# Tuning a minibinder against a DUF86 protein

The starting design is a helical minibinder of 68 residues, modelled against a DUF86 domain-containing protein from Paenibacillaceae. All structures and binding outcomes here are computed, not measured.

Target sequence: MKKIDVNKTLEEIDGEVWDDPGKTTKLIRTCHELRKVPLKDLTADNLRLMIGQKLNLEHLVPLALGILAKDPFVETQFYRGDLLAYVLKNTNEEFWNQHHDLYLELDEVMSVVKQTFEELSPLLNHFNPYQIE

Starting binder sequence: NEKEELKDFILDLIEYVEDGGHPFDFIDNPDDIEEVVEEALKLMDNKLLIKIAKNALEKYKELVAAEQ

Co-folded model of the target and the binder:
Amino acid sequence: MKKIDVNKTLEEIDGEVWDDPGKTTKLIRTCHELRKVPLKDLTADNLRLMIGQKLNLEHLVPLALGILAKDPFVETQFYRGDLLAYVLKNTNEEFWNQHHDLYLELDEVMSVVKQTFEELSPLLNHFNPYQIE
Amino acid sequence: NEKEELKDFILDLIEYVEDGGHPFDFIDNPDDIEEVVEEALKLMDNKLLIKIAKNALEKYKELVAAEQ
């Protein structure tokens, strides 16, 4: 399993320093700035935002999986579970074939979510304390 | 100028998709957007702008498809 040096920034890891975008949107400016932040200082919301743009997935998905291992339902900006949703929506078979150890971590996260729904769904569907006969 | 107007269009698309707007409110004929964006990006040289704009285009196309 590869170890990521979380004291480094994405710029230090991939050796690329991208030009300042100039006049731009908040999204682009934020992504540009986040490449200059040490990995250990990236928040879950920072990870969600960058993964949403498919930026640096090989380094950011492992960090996200570490957070998701503790709470698969973590909420960043939008809803409970949105970080997991962004990981699932922005990765593909090629990524997971190239990073099969990471897929094992994802599978454990997904299993917790699936078990939660399997246990809760019948209780939610049949719960009616106001049933009138 | 035309280059700046095309850049402003690209930035507007990115913000529109990020804000979750209804795709038919952004442009009258959504089917034309891919050609406009692709031609505009030929004039751009910022790697991050180009990547995020392409992501926004693909998301916009998904939103249009879901409305049809």
């Amino acid at each position: 399993m590869k170890k990521i040096d979380v004291n480094k920034t994405l710029e230090e890891i991939d050796g690329e320093v991208w030009d300042d975008p100039g006049k731009t949107t908040k999204l682009i400016r934020t992504c540009h700035e986040l490449r200059k932040v040490p990995l250990k200082d990236l928040t879950a919301d920072n990870l969600r935002l960058m993964i949403g743009q498919k930026l640096n997935l090989e380094h950011l998905v492992p960090l996200a999986l570490g957070i998701l291992a503790k709470d698969p339902f973590v909420e960043t900006q939008f809803y409970r579970g949105d970080l997991l949703a962004y990981v699932l929506k922005n990765t593909n078979e090629e990524f997971w074939n190239q990073h099969h150890d990471l897929y094992l971590e994802l599978d454990e996260v997904m299993s917790v979510v699936k078990q939660t729904f399997e246990e809760l769904s019948p209780l939610l569907n049949h719960f009616n304390p106001y049933q009138i006969e | 100028n035309e280059k700046e107007e095309l850049k402003d269009f690209i930035l507007d698309l990115i913000e529109y998709v990020e804000d979750g707007g209804h795709p038919f409110d952004f442009i009258d004929n959504p089917d034309d957007i891919e050609e406009v964006v692709e031609e505009a990006l030929k004039l751009m040289d910022n790697k991050l702008l180009i990547k995020i704009a392409k992501n926004a285009l693909e998301k916009y196309k998904e939103l249009v498809a879901a409305e049809q």

Along the binder's first helix, Lys7 and Asp8 make polar contacts with target Lys23, while Leu11, Ile14 and Glu15 gather around target Thr25 and Glu18 rests on target Leu27. Binder Asn46, in a loop, meets target Asp19 and Pro21.

On the third helix, Leu48 and Ile52 cover a largely nonpolar patch that includes target Trp18, Leu27, Ile28, Cys31 and Leu55. Binder Lys47, Lys51 and Asn55 line its edges. This is our first working design, the reference that a mutant must beat to replace it.

## 1. Positions 14 and 51

With lysine in place of Ile14 and serine in place of Lys51, predicted affinity falls sharply. In the working design, Ile14 touches target Thr25 and Lys51 lies against target Leu55. The mutant cannot be placed reliably on the target, so its contacts are unknown. Adding charge at a packing site and shortening another side chain could both be costly. Neither mutation is kept.

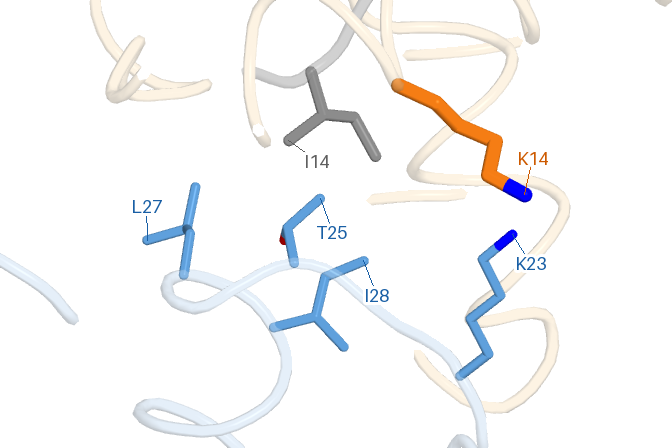
Lysine in place of Ile14, overlaid on the earlier pose near target Thr25, Leu27 and Ile28, with the old side chain gray, the new one orange and target residues blue. Dashes in these pictures mark polar contacts in a single prediction; the text follows the consensus of the predictions, so the two can differ.

## 2. Positions 46 and 47

This mutant has histidine in place of Asn46 and proline in place of Lys47; predicted binding is greatly enhanced. Like the asparagine, His46 hydrogen-bonds to the backbone of target Asp19 and touches target Pro21. Pro47 stays against target Trp18 but gives up the lysine's salt bridge to target Glu16.

Nearby, binder Lys51 reaches target Trp18, Ile52 leaves target Leu27, and Asn55 trades its bond to the target Gln53 backbone for bonds to target Gly52 and Lys54. Proline often suits the start of a helix and may steady the third helix here, though its effect cannot be separated from the histidine's. Both mutations enter the working design.

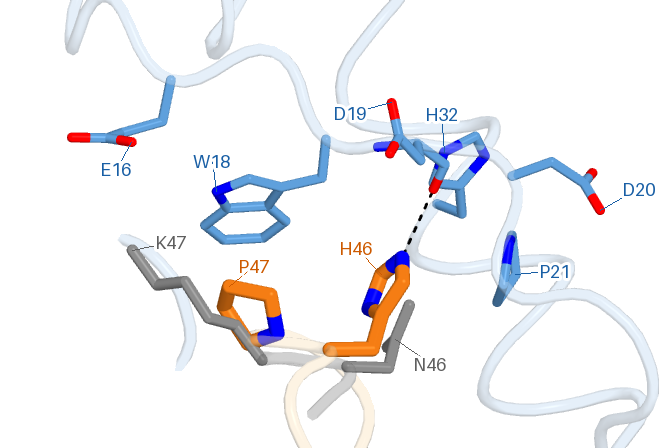
Histidine in place of Asn46 and proline in place of Lys47, beside target Glu16, Trp18, Asp19 and Pro21.

## 3. Positions 7 and 46

Arginine in place of Lys7, with asparagine in place of His46, makes predicted binding much weaker. Lys7 and His46 hydrogen-bond to the target backbone at Lys23 and Asp19, respectively. Their replacements can form such bonds in principle, but the mutant has no dependable pose, and contacts do not explain the loss. The working design stands.

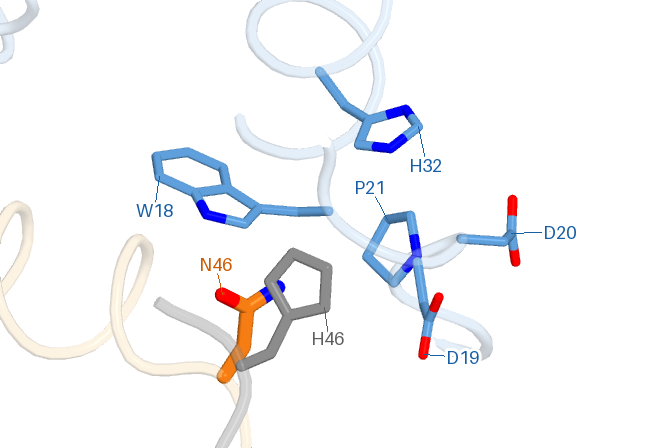
Asparagine in place of His46, overlaid on the earlier pose near target Trp18, Asp19 and Pro21.

## 4. Positions 7 and 51

Think of arginine in place of Lys7 plus glutamate in place of Lys51 as a large downgrade to predicted binding. Lys7 bonds to the target Lys23 backbone, and Lys51 lies across target Trp18 and Leu55. How the mutant sits is uncertain. Glutamate reverses the charge and offers those nonpolar neighbors less hydrocarbon, which may matter, although the arginine could also contribute. Both lysines stay.

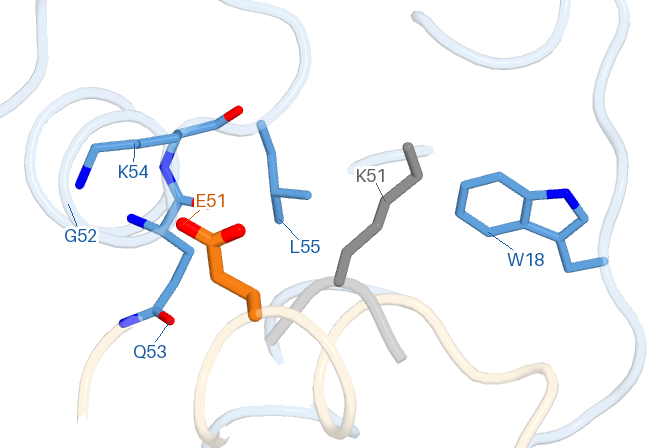
Glutamate in place of Lys51, overlaid on the earlier pose near target Trp18, Lys54 and Leu55.

## 5. Positions 18 and 48

Serine in place of Glu18 and methionine in place of Leu48 leave computed affinity greatly diminished. In the working design, Glu18 touches target Leu27 and hydrogen-bonds to target Gln53, while Leu48 nestles among target Trp18, Ile28, Cys31, His32 and Leu55. No trustworthy complex emerges for the mutant. Serine may be too short, and flexible methionine may fit less well than branched leucine. We keep neither.

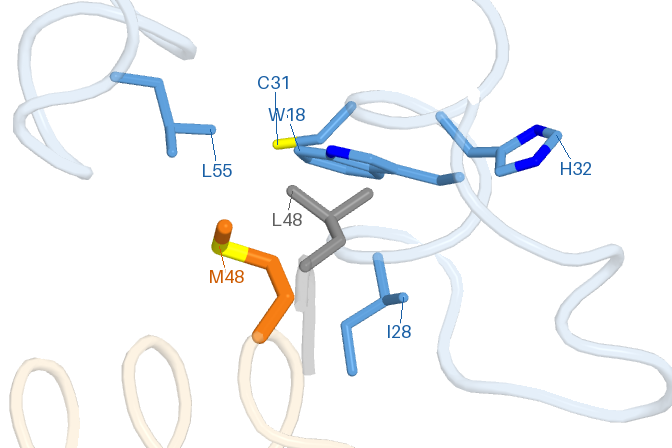
Methionine in place of Leu48, among target Trp18, Ile28, Cys31, His32 and Leu55.

## 6. Position 29

With serine in place of Asn29, affinity is predicted to rise above that of the working design. Neither residue makes lasting contact with the target from this binder loop.

The differences appear on the third helix. Ile52 regains target Leu27, Lys51 moves from target Trp18 to Lys54, Asn55 shifts its backbone bond from target Gly52 to Gln53, and Leu48 loses target Ile28. An indirect effect on how the binder sits is plausible, but the cause is unclear. Ser29 is carried forward.

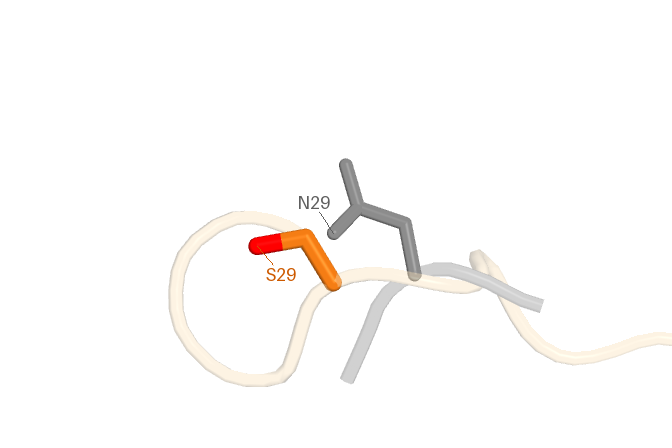
Serine in place of Asn29, with no target residue close enough to draw.

## 7. Position 52

For the mutant with methionine in place of Ile52, predicted affinity drops steeply. Methionine keeps the isoleucine's contacts with target Leu27, Ile28, Cys31 and Gln53 and adds target Leu55. New polar contacts appear too, including a salt bridge from binder Glu18 to target Arg48, while Ile14 loses target Thr25 and Lys51 loses target Lys54.

Reaching more neighbors need not mean fitting better. The stiffer, branched isoleucine may match this surface more closely, and it stays.

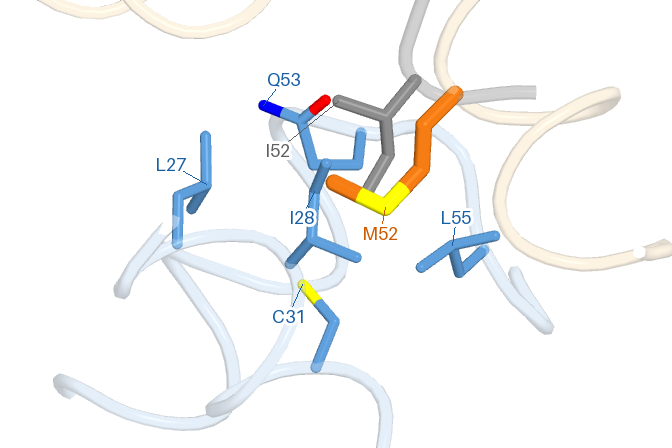
Methionine in place of Ile52, among target Leu27, Ile28, Cys31, Gln53 and Leu55.

## 8. Position 49

This mutant carries glutamate in place of Leu49; modelled binding is severely diminished. In the working design, Leu49 on the third helix leans against target Ile28. The mutant finds no convincing placement. A likely reason is that pressing a carboxylate against a hydrocarbon side chain strips away its water without supplying a polar partner. Leu49 is retained.

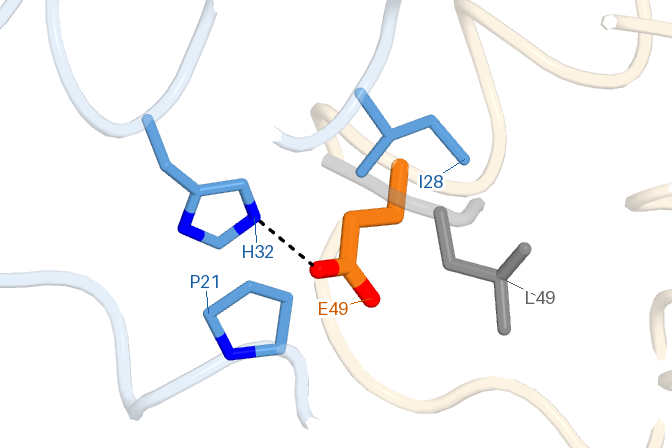
Glutamate in place of Leu49, near target Pro21, Ile28 and His32.

## 9. Positions 7 and 53

Arginine in place of Lys7, together with glycine in place of Ala53, makes predicted binding stronger. Lysine bonds to the target backbone at Lys23, whereas arginine's broader guanidinium group also reaches it at Pro21. Binder position 53 has no steady target contact before or after. Elsewhere, Glu18 loses its bond to target Gln53 and Lys51 leaves target Leu55.

The added backbone bond is an appealing explanation, but glycine's share is unknown. Arginine's presence here suggests that the partner mutations were the trouble in mutants 3 and 4. Arg7 and Gly53 join the working design.

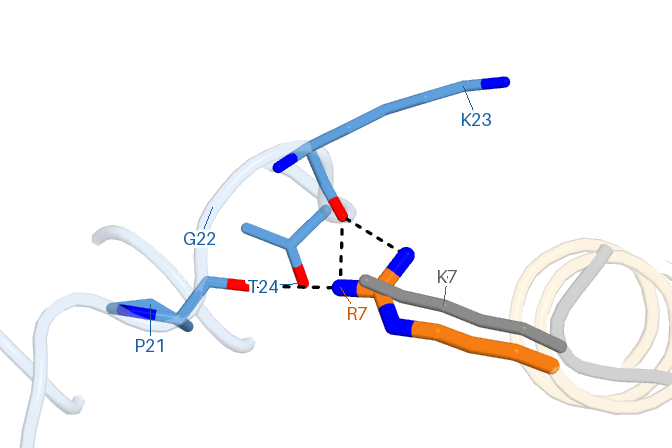
Arginine in place of Lys7, beside target Pro21, Gly22, Lys23 and Thr24.

## 10. Positions 7 and 47

Think of lysine in place of Arg7 and lysine in place of Pro47 as a major downgrade to computed binding. Lys7 holds the target backbone at Lys23 but no longer at Pro21. Lys47 keeps contact with target Trp18 and restores the salt bridge to target Glu16. That bridge apparently cannot repay the loss of arginine's reach, proline's rigidity, or both. Arg7 and Pro47 remain.

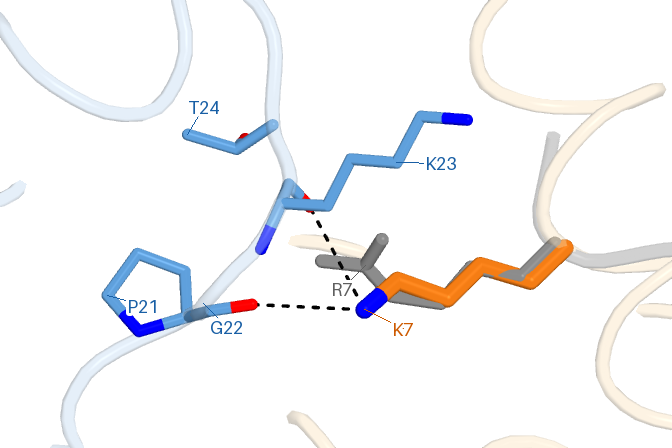
Lysine in place of Arg7, beside target Pro21, Gly22, Lys23 and Thr24.

## 11. Position 25

Glutamate in place of Asp25 leaves predicted affinity about where it was. This binder loop position has no persistent target contact with either residue, and the mutation preserves the charge while adding only a methylene group. The working design keeps Asp25.

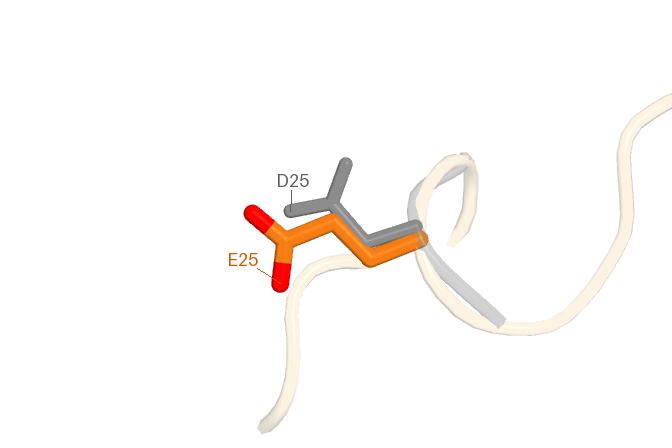
Glutamate in place of Asp25, with no target residue near enough to show.

## 12. Positions 18 and 48

With alanine in place of Glu18 and isoleucine in place of Leu48, affinity is expected to sink far below that of the working design. Alanine loses the glutamate's contact with target Leu27. Ile48 keeps target Trp18, Cys31 and His32 but exchanges target Leu55 for Ile28. Binder Lys51 and Asn55 rearrange their contacts, and Ile52 also leaves target Leu27.

Uncovering that target leucine may be costly, as may moving the side-chain branch at binder position 48. Both mutations are dropped.

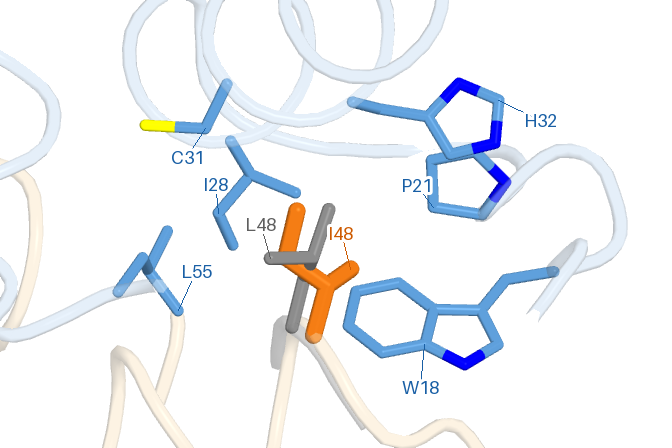
Isoleucine in place of Leu48, among target Trp18, Ile28, Cys31, His32 and Leu55.

## 13. Positions 41 and 49

For the mutant with lysine in place of Leu41 and glutamate in place of Leu49, computed affinity falls heavily. Leu41, on the second helix, has no regular target partner, while Leu49 touches target Ile28. The mutant's pose is unresolved. Glu49 alone produces a large predicted loss in mutant 8, so we learn little about Lys41. Both leucines stay.

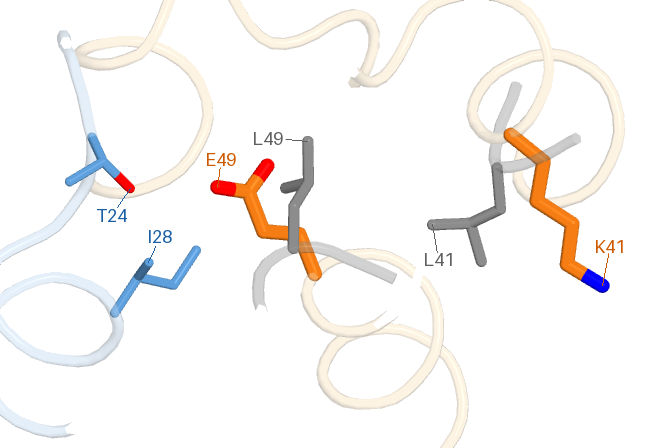
Glutamate in place of Leu49 and lysine in place of Leu41, overlaid on the earlier pose with target Thr24 and Ile28.

## 14. Positions 14 and 15

Here we have phenylalanine in place of Ile14 and asparagine in place of Glu15; predicted binding is much reduced. Both original residues sit against target Thr25, and the mutant yields no reliable arrangement for comparison. An aromatic ring may crowd the small threonine, while the shorter asparagine may cover it less well. The working design is unchanged.

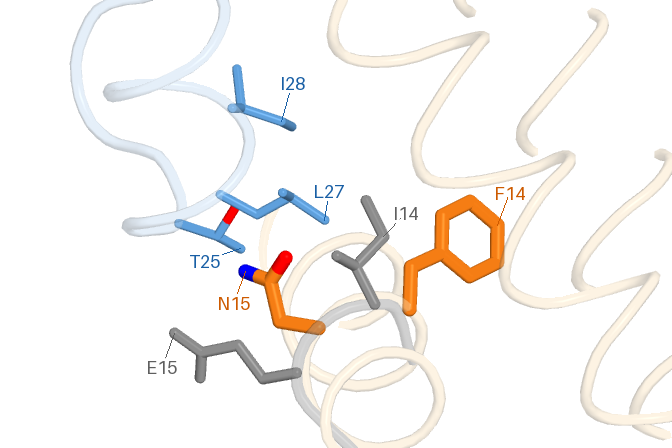
Phenylalanine in place of Ile14 and asparagine in place of Glu15, overlaid on the earlier pose near target Thr25, Leu27 and Ile28.

## 15. Positions 48 and 55

Arginine in place of Leu48, with histidine in place of Asn55, makes modelled binding far weaker. Leu48 contacts target Trp18, Cys31, His32 and Leu55, while binder Asn55 hydrogen-bonds to the backbone and side chain of target Gln53. The new contacts cannot be assigned with confidence. Arginine would bring charge into a mostly nonpolar site, and histidine may not reproduce the amide's bonding geometry. Neither is adopted.

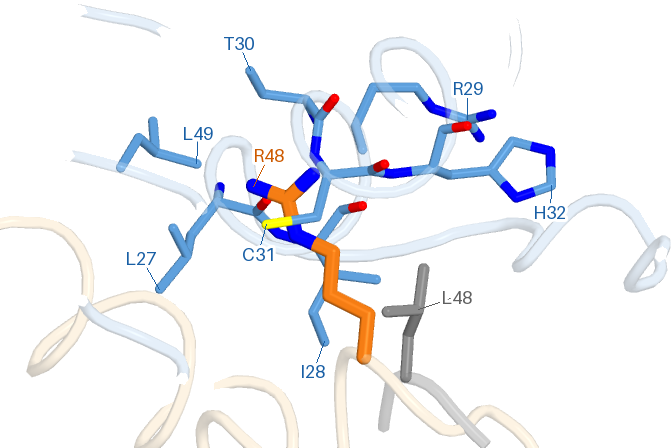
Arginine in place of Leu48, overlaid on the earlier pose near target Leu27, Ile28, Cys31 and His32.

## 16. Positions 18 and 46

Consider threonine in place of Glu18 plus leucine in place of His46 a steep downgrade to predicted binding. Glu18 rests on target Leu27, and His46 now touches target Trp18 and Pro21 while bonding to the target Asp19 backbone. Without a credible mutant pose, we can only infer a cause: leucine's side chain cannot hydrogen-bond, and threonine has less reach than glutamate. Glu18 and His46 stay.

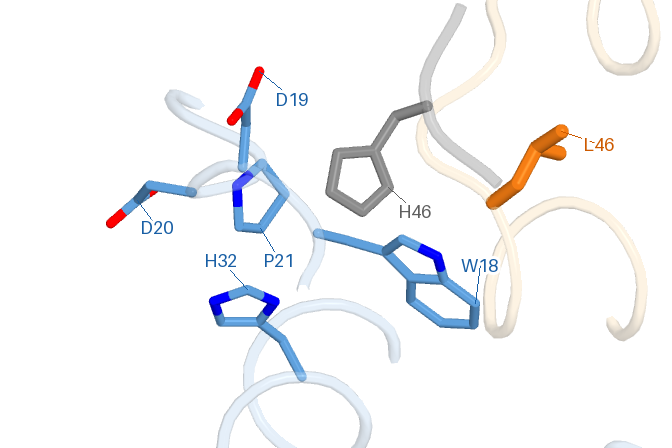
Leucine in place of His46, overlaid on the earlier pose near target Trp18, Asp19 and Pro21.

## 17. Position 24

With tyrosine in place of Phe24, the working design's predicted affinity is roughly retained. Neither ring engages the target steadily from this binder loop, so the added hydroxyl seems to matter little. Binder Lys51 regains target Leu55 without evident benefit, and Phe24 is kept.

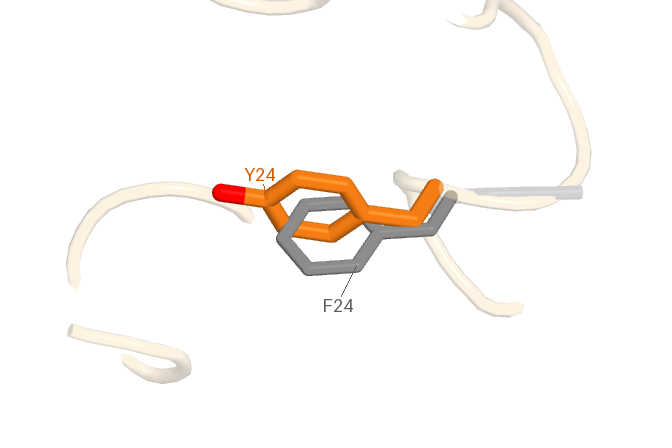
Tyrosine in place of Phe24, with no target residue close enough to appear.

## What this target wants from a binder

The best design is mutant 9, which carries Arg7, Ser29, His46, Pro47 and Gly53. It is predicted to bind far better than the starting design, and its interface is modelled with confidence.

Final binder sequence: NEKEELRDFILDLIEYVEDGGHPFDFIDSPDDIEEVVEEALKLMDHPLLIKIGKNALEKYKELVAAEQ

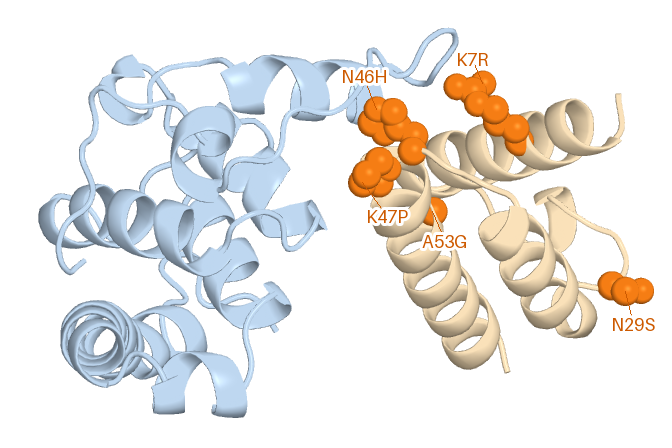
The final complex, with the target pale blue, the binder pale orange and the side chains that differ from the start as orange spheres.

The predictions favor branched, nonpolar side chains on the binder's third helix: Leu48 against target Trp18, Cys31, His32 and Leu55, Leu49 against target Ile28, and Ile52 against target Leu27, Ile28, Cys31 and Gln53. On the first helix, they favor keeping Leu11, Ile14 and Glu15 around target Thr25, and the long side chain of Glu18 on target Leu27.

Around this packing, the favored design hydrogen-bonds to the target backbone, with Arg7 reaching target Pro21 and Lys23, His46 reaching target Asp19, and Asn55 reaching target Gln53. Rigid Pro47 rests on target Trp18, and the long Lys51 on target Lys54. Most of these preferences come from paired mutations, so individual contributions remain uncertain. Only Ser29 shows a predicted gain by itself, and it lies outside the interface.

The predictions argue most directly against glutamate at binder position 49 and methionine at 52. Paired mutants also caution against charging or reshaping positions 14 and 48, shortening 18 or 51, and giving up His46 or Pro47.